A binder to this site on a DinB superfamily protein from Actinomycetes had to satisfy two kinds of chemistry. Leucines and aromatic rings formed a nonpolar patch, while the adjoining helical surface and loops presented charged and polar groups that need partners once water is displaced. All structures and effects described here were model-based predictions, and none was tested experimentally.

Target sequence: MDDEPDITLGDPAELLAGYLDYYRSEVLRKIDGLSETELRSSRVPSGWTPIGLVNHLAHMERRWLRWGFRAEQVDDPWGDSGNWTPQTPTADVITFYREQAEHSRKIAASAGLAERARAGGRFTEDDRPTLGWILFHVLQEYARHAGHLDIARELTDGSVG

Starting minibinder sequence: MPFRYSRRELESEIDYLQDLYGRLEAAFERAGEDDPTLRAFLAYLQRRIRIAERALWAADHGDEDEDEVQAALN

Structure prediction before any mutation:
Amino acid sequence: MDDEPDITLGDPAELLAGYLDYYRSEVLRKIDGLSETELRSSRVPSGWTPIGLVNHLAHMERRWLRWGFRAEQVDDPWGDSGNWTPQTPTADVITFYREQAEHSRKIAASAGLAERARAGGRFTEDDRPTLGWILFHVLQEYARHAGHLDIARELTDGSVG
Amino acid sequence: MPFRYSRRELESEIDYLQDLYGRLEAAFERAGEDDPTLRAFLAYLQRRIRIAERALWAADHGDEDEDEVQAALN
Repeated sequence: MDDEPDITLGDPAELLAGYLDYYRSEVLRKIDGLSETELRSSRVPSGWTPIGLVNHLAHMERRWLRWGFRAEQVDDPWGDSGNWTPQTPTADVITFYREQAEHSRKIAASAGLAERARAGGRFTEDDRPTLGWILFHVLQEYARHAGHLDIARELTDGSVG
Repeated sequence: MPFRYSRRELESEIDYLQDLYGRLEAAFERAGEDDPTLRAFLAYLQRRIRIAERALWAADHGDEDEDEVQAALN
């Protein structure tokens, strides 16, 4: 379980890394204790499921950091697309999620926030965001989806926040 | 449109983004220095919040552009 960054921390790279770890831990906490049926059922008209959101977040990080910033070769970079009920066992989804988070941590530690993504993966020479922009985008995705998981948890068992 | 958020989901997005904005703003204020990277991120979060607020307003008022506004959240 990761806490929020220390209140005295002011460095942007350290704050981004700390808040990403906070939200990565919060996502797993918000699905903890849900049954297999609950993890794979949607409680909302939008159709997403709790385990599907975890799977999405893992693929999203992989697309932005490994395939994006590093231009690494990745297979099936949109493997979460339209797959709100993944057939992968829950433990394997969570392992994949944690593995992509670790890759992201190493990538974020390897460069400054102003460094631009490499061309040849997700991005072309004319479309190379900075590491900082990528991490800001990833962080807002996590914040939004943490809120979505709170809704699903409340609708399932009345838990708040 | 791969994903269309309900009213409740949009309200939750706004709440979470505003909370994140406030936490980062407070941290930067304590630092006492104006950091252009952090200022850019705060501006980015405000834009994301405004898009979600527009989607919420469009849903409430039957706006014909709701689907396009919703797509911008993705």

Each variant of the 74-residue, three-helix binder was built from and compared with the baseline, the best design up to that point. All mutations were in the binder.

Ser6Thr, Arg23Lys and Leu24Phe together gave reason to expect much stronger binding. On the first helix, Leu24 had rested only against target Tyr19, whereas the phenylalanine also reached target Leu15, Leu16 and Leu139. Lys23 preserved the salt bridge to target Glu4, and Thr6, in the N-terminal loop, met target Pro45. Fuller coverage of the nonpolar patch was a plausible cause, although no mutation was isolated. All three were carried forward as the new baseline.

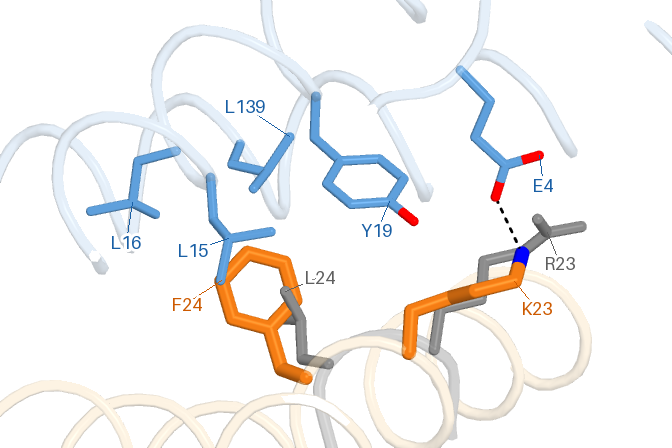
Leu24Phe and Arg23Lys beside target Glu4, Leu15, Leu16, Tyr19 and Leu139, with old side chains gray, new ones orange and target residues blue. Only one of the repeated predictions is pictured each time, with dashes for its possible hydrogen bonds; the description keeps to bonds found in a majority of the models.

The combination of Glu9His, Tyr16Phe, Ala27Tyr and Tyr44Trp was predicted to weaken binding greatly. The variant could not be placed reliably, so its contacts were unknown. In the baseline, Glu9 hydrogen-bonded to target Ser46 and Trp48, Tyr16 to target Lys30 and Asp150, and Tyr44 to target His137. Replacing these polar groups together may have been costly.

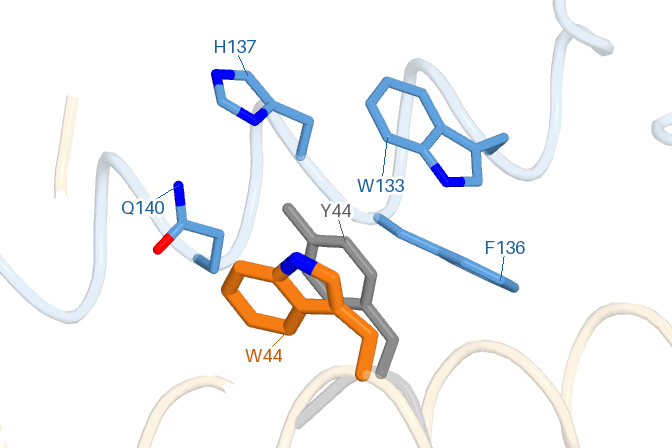
Tyr44Trp, overlaid on the baseline pose, with target Trp133, Phe136, His137 and Gln140.

Arg8Tyr, Tyr16His and Ala59Lys appeared to have little effect on modelled binding and were not retained. Tyr8 exchanged a salt bridge to target Glu154 for a hydrogen bond, and position 59 stayed outside the interface. Tyr16 had lain across target Tyr23, Ala143, Ala146, Gly147 and Asp150, but histidine kept only the glycine contact. The contacts did not explain why this loss was tolerated.

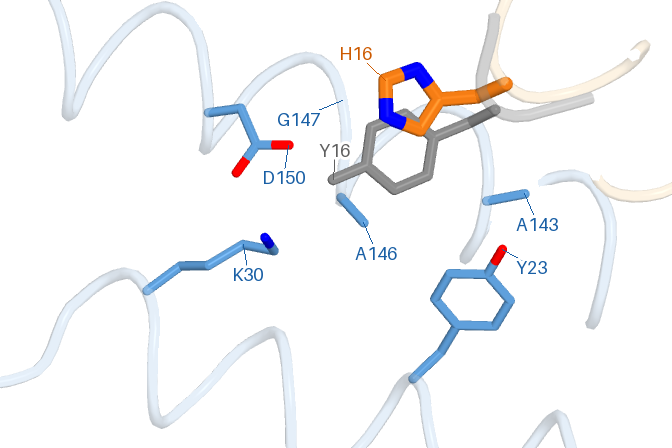
Tyr16His with target Tyr23, Lys30, Ala143, Ala146, Gly147 and Asp150.

For the variant carrying Arg4Tyr, Tyr16His, Lys23Leu and Arg30Ser, the computed interaction suffered badly. Leu23 could not pair with target Glu4, and hydrogen bonds from binder positions 4 and 30 to target Ser46 and Ile7, respectively, disappeared. Because His16 had been tolerated earlier, these polar losses were the likelier cause.

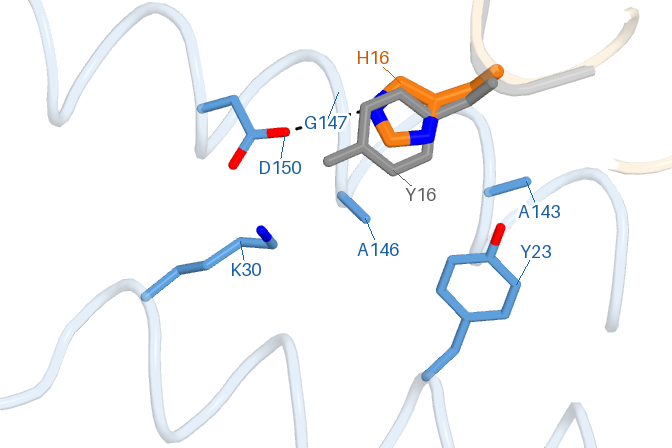
Tyr16His near target Ala143, Gly147 and Asp150.

With Arg4Gly, Lys23Ser and Phe41Tyr in place, the binder was expected to bind far worse. Ser23 hydrogen-bonded to target Tyr19 but gave up the salt bridge. On the second helix, Tyr41 bonded to the backbone of target Gly132 and lost contact with target Leu139. Gly4 kept its backbone hydrogen bond, yet neighbouring Phe3 left target Ser46, Gly47 and Trp48, perhaps because glycine made the loop more flexible.

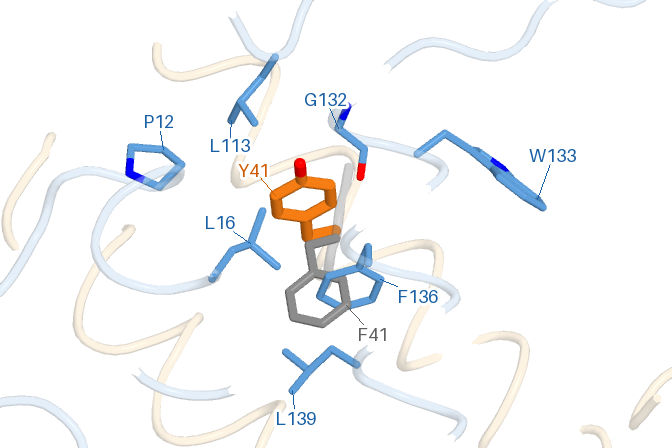
Phe41Tyr among target Leu16, Gly132, Phe136 and Leu139.

With Arg8Lys, Glu9Thr, Tyr16His and Arg30Tyr, the binder's predicted hold loosened sharply. The short, neutral Thr9 touched only target His148, forfeiting the glutamate's hydrogen bonds to target Ser46 and Trp48. Lys8 lost the salt bridge to target Glu154, and Tyr30 the bond to the backbone of target Ile7. These losses probably added up.

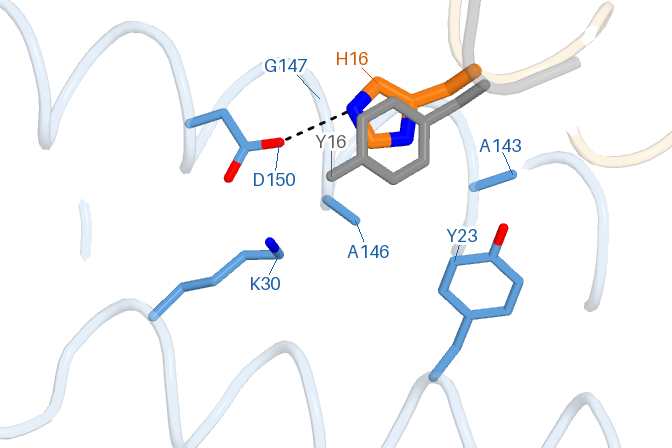
Tyr16His facing target Ala143, Ala146, Gly147 and Asp150.

Ser12Asp, Glu13His, Leu17Glu and Thr37Tyr were expected to make binding much weaker, and no dependable binding geometry emerged. Ser12 had sat against target Gly147, and Leu17 against target Gln140 and Arg144, so the new carboxylates may have been difficult to bury. Glu13His removed a negative charge paired with target Arg144, while Thr37Tyr added bulk near target Pro12 and Phe136.

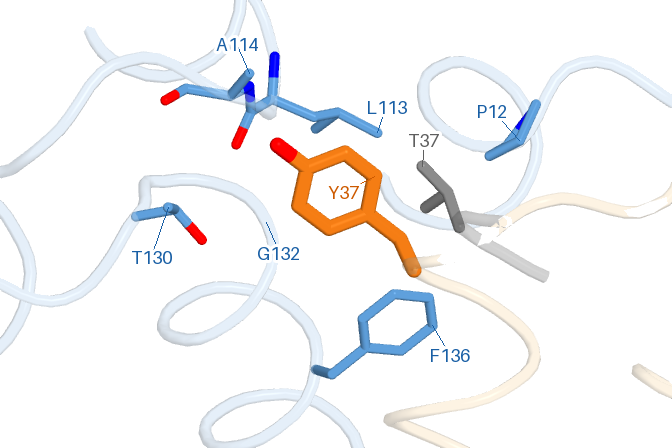
Thr37Tyr with target Pro12, Leu113 and Phe136.

Glu13Gln, Lys23Arg, Thr37Val and Asn74Asp were predicted to leave binding about the same, and the baseline stood. Gln13 hydrogen-bonded to target Arg144 and His148, while the salt bridge to that arginine passed to the binder's C-terminal Asp74. Arg23 still paired with target Glu4, and Val37 added contact with target Leu113. The exchanges seemed largely to conserve the interface chemistry.

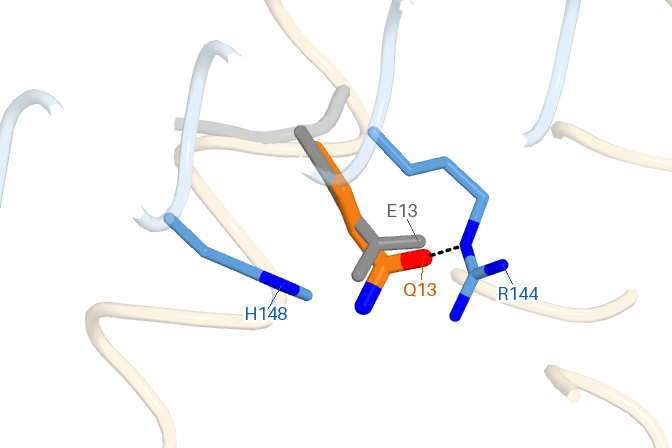
Glu13Gln beside target Arg144 and His148.

Phe3Leu, Leu20Arg, Leu38His and Tyr44Val appeared to impair modelled binding severely, leaving the binder's position uncertain. Leu20 had contacted target Tyr19 and Leu139, and Leu38 target Pro12, surfaces that would probably accommodate charged or polar groups poorly. Valine also lacked the reach and hydroxyl of Tyr44.

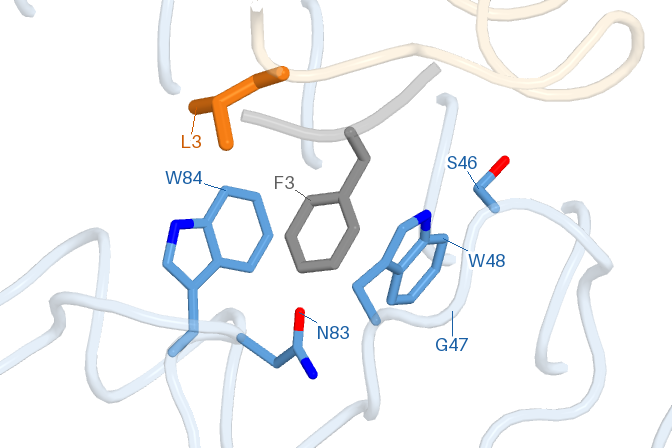
Phe3Leu, overlaid on the baseline pose, with target Ser46, Gly47, Trp48, Asn83 and Trp84.

In the variant with Phe3Trp, Phe24Met, Tyr44Leu and Asn74Thr, the predicted interaction suffered greatly. Met24 touched only target Tyr19, as the original leucine had. Leu44 retained target Phe136 but lost target Trp133, His137 and Gln140, and Trp3 shifted away from target Trp48. The result was consistent with a benefit from broad aromatic rings at binder positions 24 and 44.

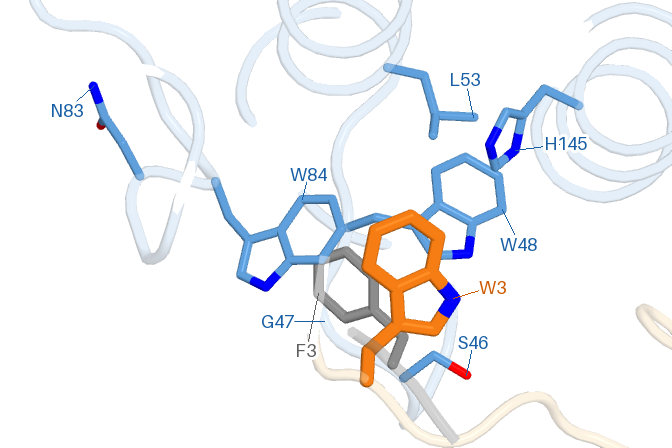
Phe3Trp near target Ser46, Trp48, Trp84 and His145.

With Tyr16Lys, Lys23Phe and Ala27Met in place, the binder was predicted to bind far worse, and its placement was unresolved. Lys16 put a flexible, charged chain where a ring had covered small alanine and glycine residues on the target helix, and Phe23 had no charge to offer target Glu4. Either could have contributed.

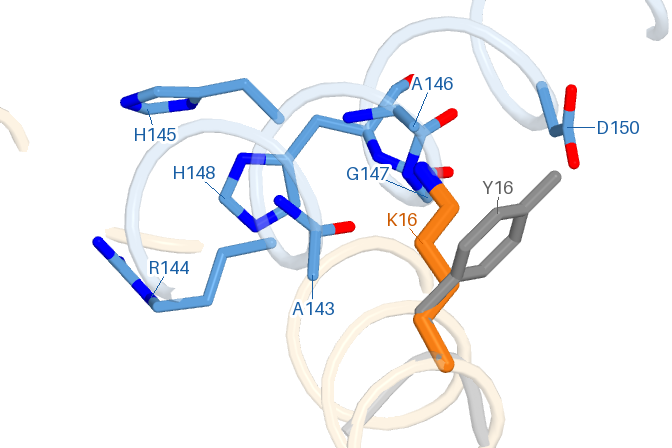
Tyr16Lys, overlaid on the baseline pose, with target Ala143, Arg144, Gly147 and Asp150.

With Phe3Leu, Tyr5Asn and Tyr16Phe, the computed hold on the target loosened. Phe16 kept most of the tyrosine's packing but, lacking the hydroxyl, made no hydrogen bonds to target Lys30 or Asp150. Leu3 retained only target Trp48 and Trp84, and Asn5 merely grazed target His148, where Tyr5 had rested. The loop and helix effects could not be separated.

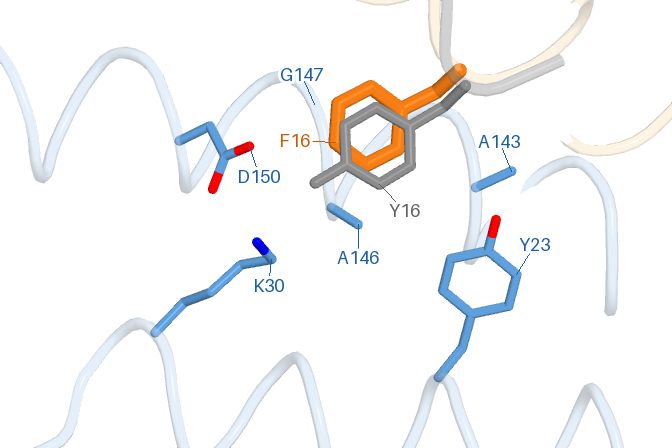
Tyr16Phe with target Tyr23, Lys30, Gly147 and Asp150.

Ser12Tyr, Lys23Trp, Phe41Met and Tyr44Gln gave reason to expect weaker binding. Tyr12 gained a hydrogen bond to target Glu154, and Gln44 bonded to target Trp133, His137 and Gln140. However, Met41 lost target Leu16 and Leu139, and Trp23 traded the salt bridge for contact with target Ile7. The new hydrogen bonds apparently did not compensate.

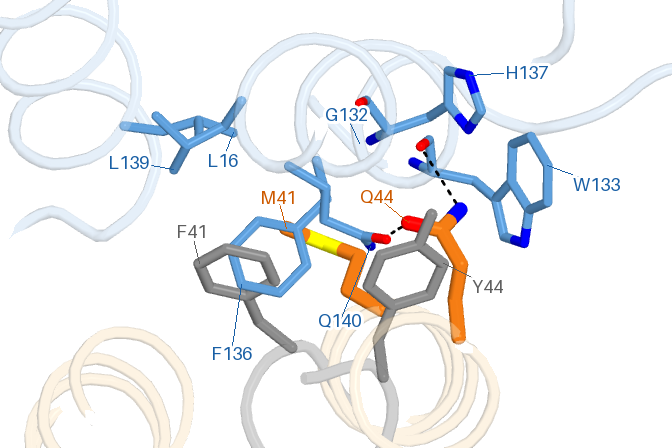
Tyr44Gln and Phe41Met among target Leu16, Trp133, Phe136, His137, Leu139 and Gln140.

Phe3Leu, Tyr16Leu and Leu17Tyr were predicted to weaken binding greatly. Leu3 lost target Ser46 and Gly47, and binder Leu16 only skimmed the surface that tyrosine had covered. Tyr17 added a hydrogen bond to target Gln140, but Ser12 disengaged from target Gly147. The first helix may have seated less closely.

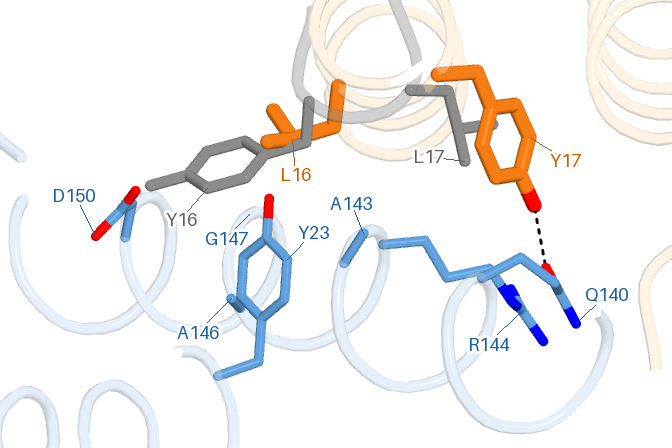
Tyr16Leu and Leu17Tyr facing target Tyr23, Gln140, Arg144, Gly147 and Asp150.

Phe3Ile, Glu13Gln, Ile51Leu and Asn74Asp appeared to improve modelled binding, and all four entered the baseline. Ile3 kept contact with target Trp48, Asn83 and Trp84, while the Thr6 backbone gained a hydrogen bond to target Ser46. Gln13 and Asp74 again engaged target Arg144, despite the aspartate's proximity to target Glu141, and Leu51 made no lasting target contact. Since Gln13 and Asp74 had also occurred in a neutral variant, the loop adjustment may have helped, but no mutation could be credited alone.

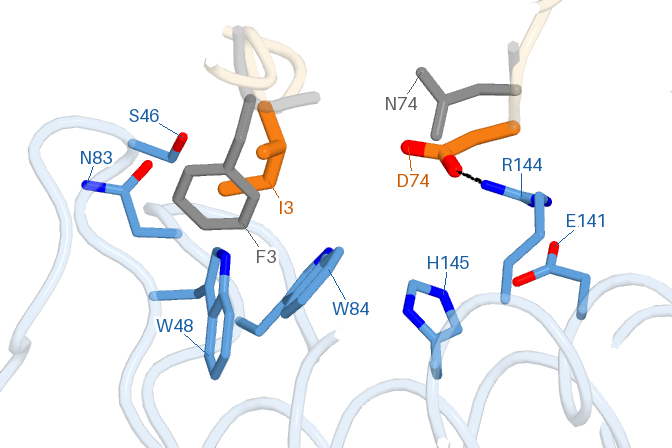
Phe3Ile and Asn74Asp with target Trp48, Asn83, Trp84, Glu141 and Arg144.

When Ser12Thr, Leu45Thr and Arg48Ser were added to this baseline, the predicted interaction suffered. Thr12 fitted more closely against target Gly147 and Ile151, but Ser48 lost the arginine's hydrogen bond to target Gln140, and Gln13 lost its bond to target Arg144. Thr45 had no stable target contact. Removing the like charge near target Arg144 apparently did not offset these losses.

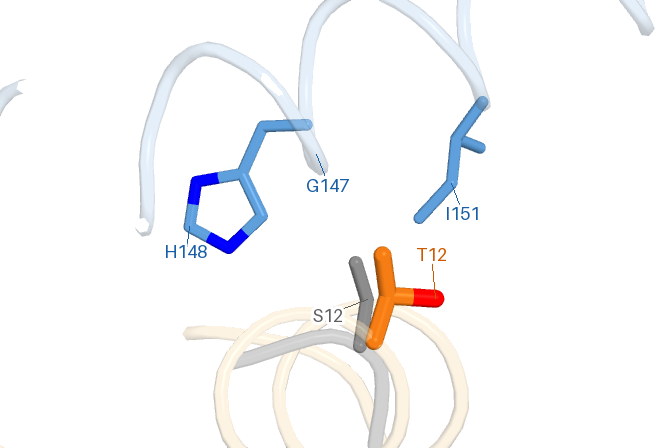
Ser12Thr beside target Gly147, His148 and Ile151.

The best design overall carried Phe3Ile, Ser6Thr, Glu13Gln, Arg23Lys, Leu24Phe, Ile51Leu and Asn74Asp. Its interface was modelled with confidence, and it was predicted to bind far better than the starting design.

Final sequence: MPIRYTRRELESQIDYLQDLYGKFEAAFERAGEDDPTLRAFLAYLQRRIRLAERALWAADHGDEDEDEVQAALD

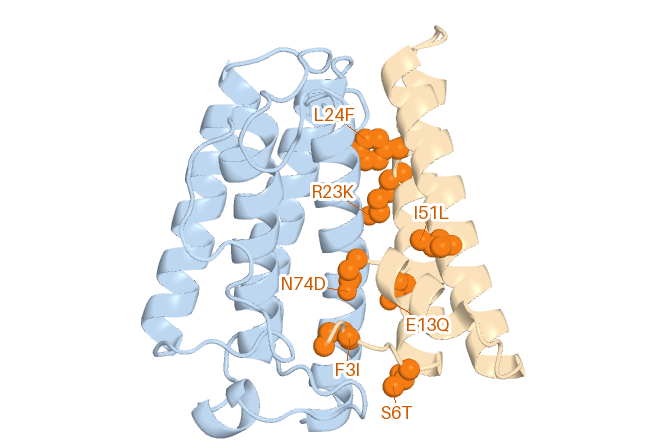
The final complex, with the target pale blue, the binder pale orange and side chains that differ from the start as orange spheres.

Taken together, the predictions favored covering the target's nonpolar patch with binder Phe24 and Phe41, flanked by Leu20 and Leu38. They favored tyrosines at binder positions 16 and 44, combining packing with hydrogen bonding, although histidine at 16 was tolerated once. A hydrophobic residue at position 3 suited target Trp48 and Trp84, with isoleucine in the best design, though every variant with leucine or tryptophan there fared worse.

On the polar surface, the preferred pattern was Glu9 for target Ser46 and Trp48, lysine or arginine at 23 for target Glu4, Arg48 for target Gln140, and an acidic partner for target Arg144 at position 13 or 74. The predictions disfavored variants that placed charges at 16, 17 or 20, removed the positive charge at 23, or gave up the rings at 24, 41 or 44. Because mutations always came in groups, each of these preferences remained an inference.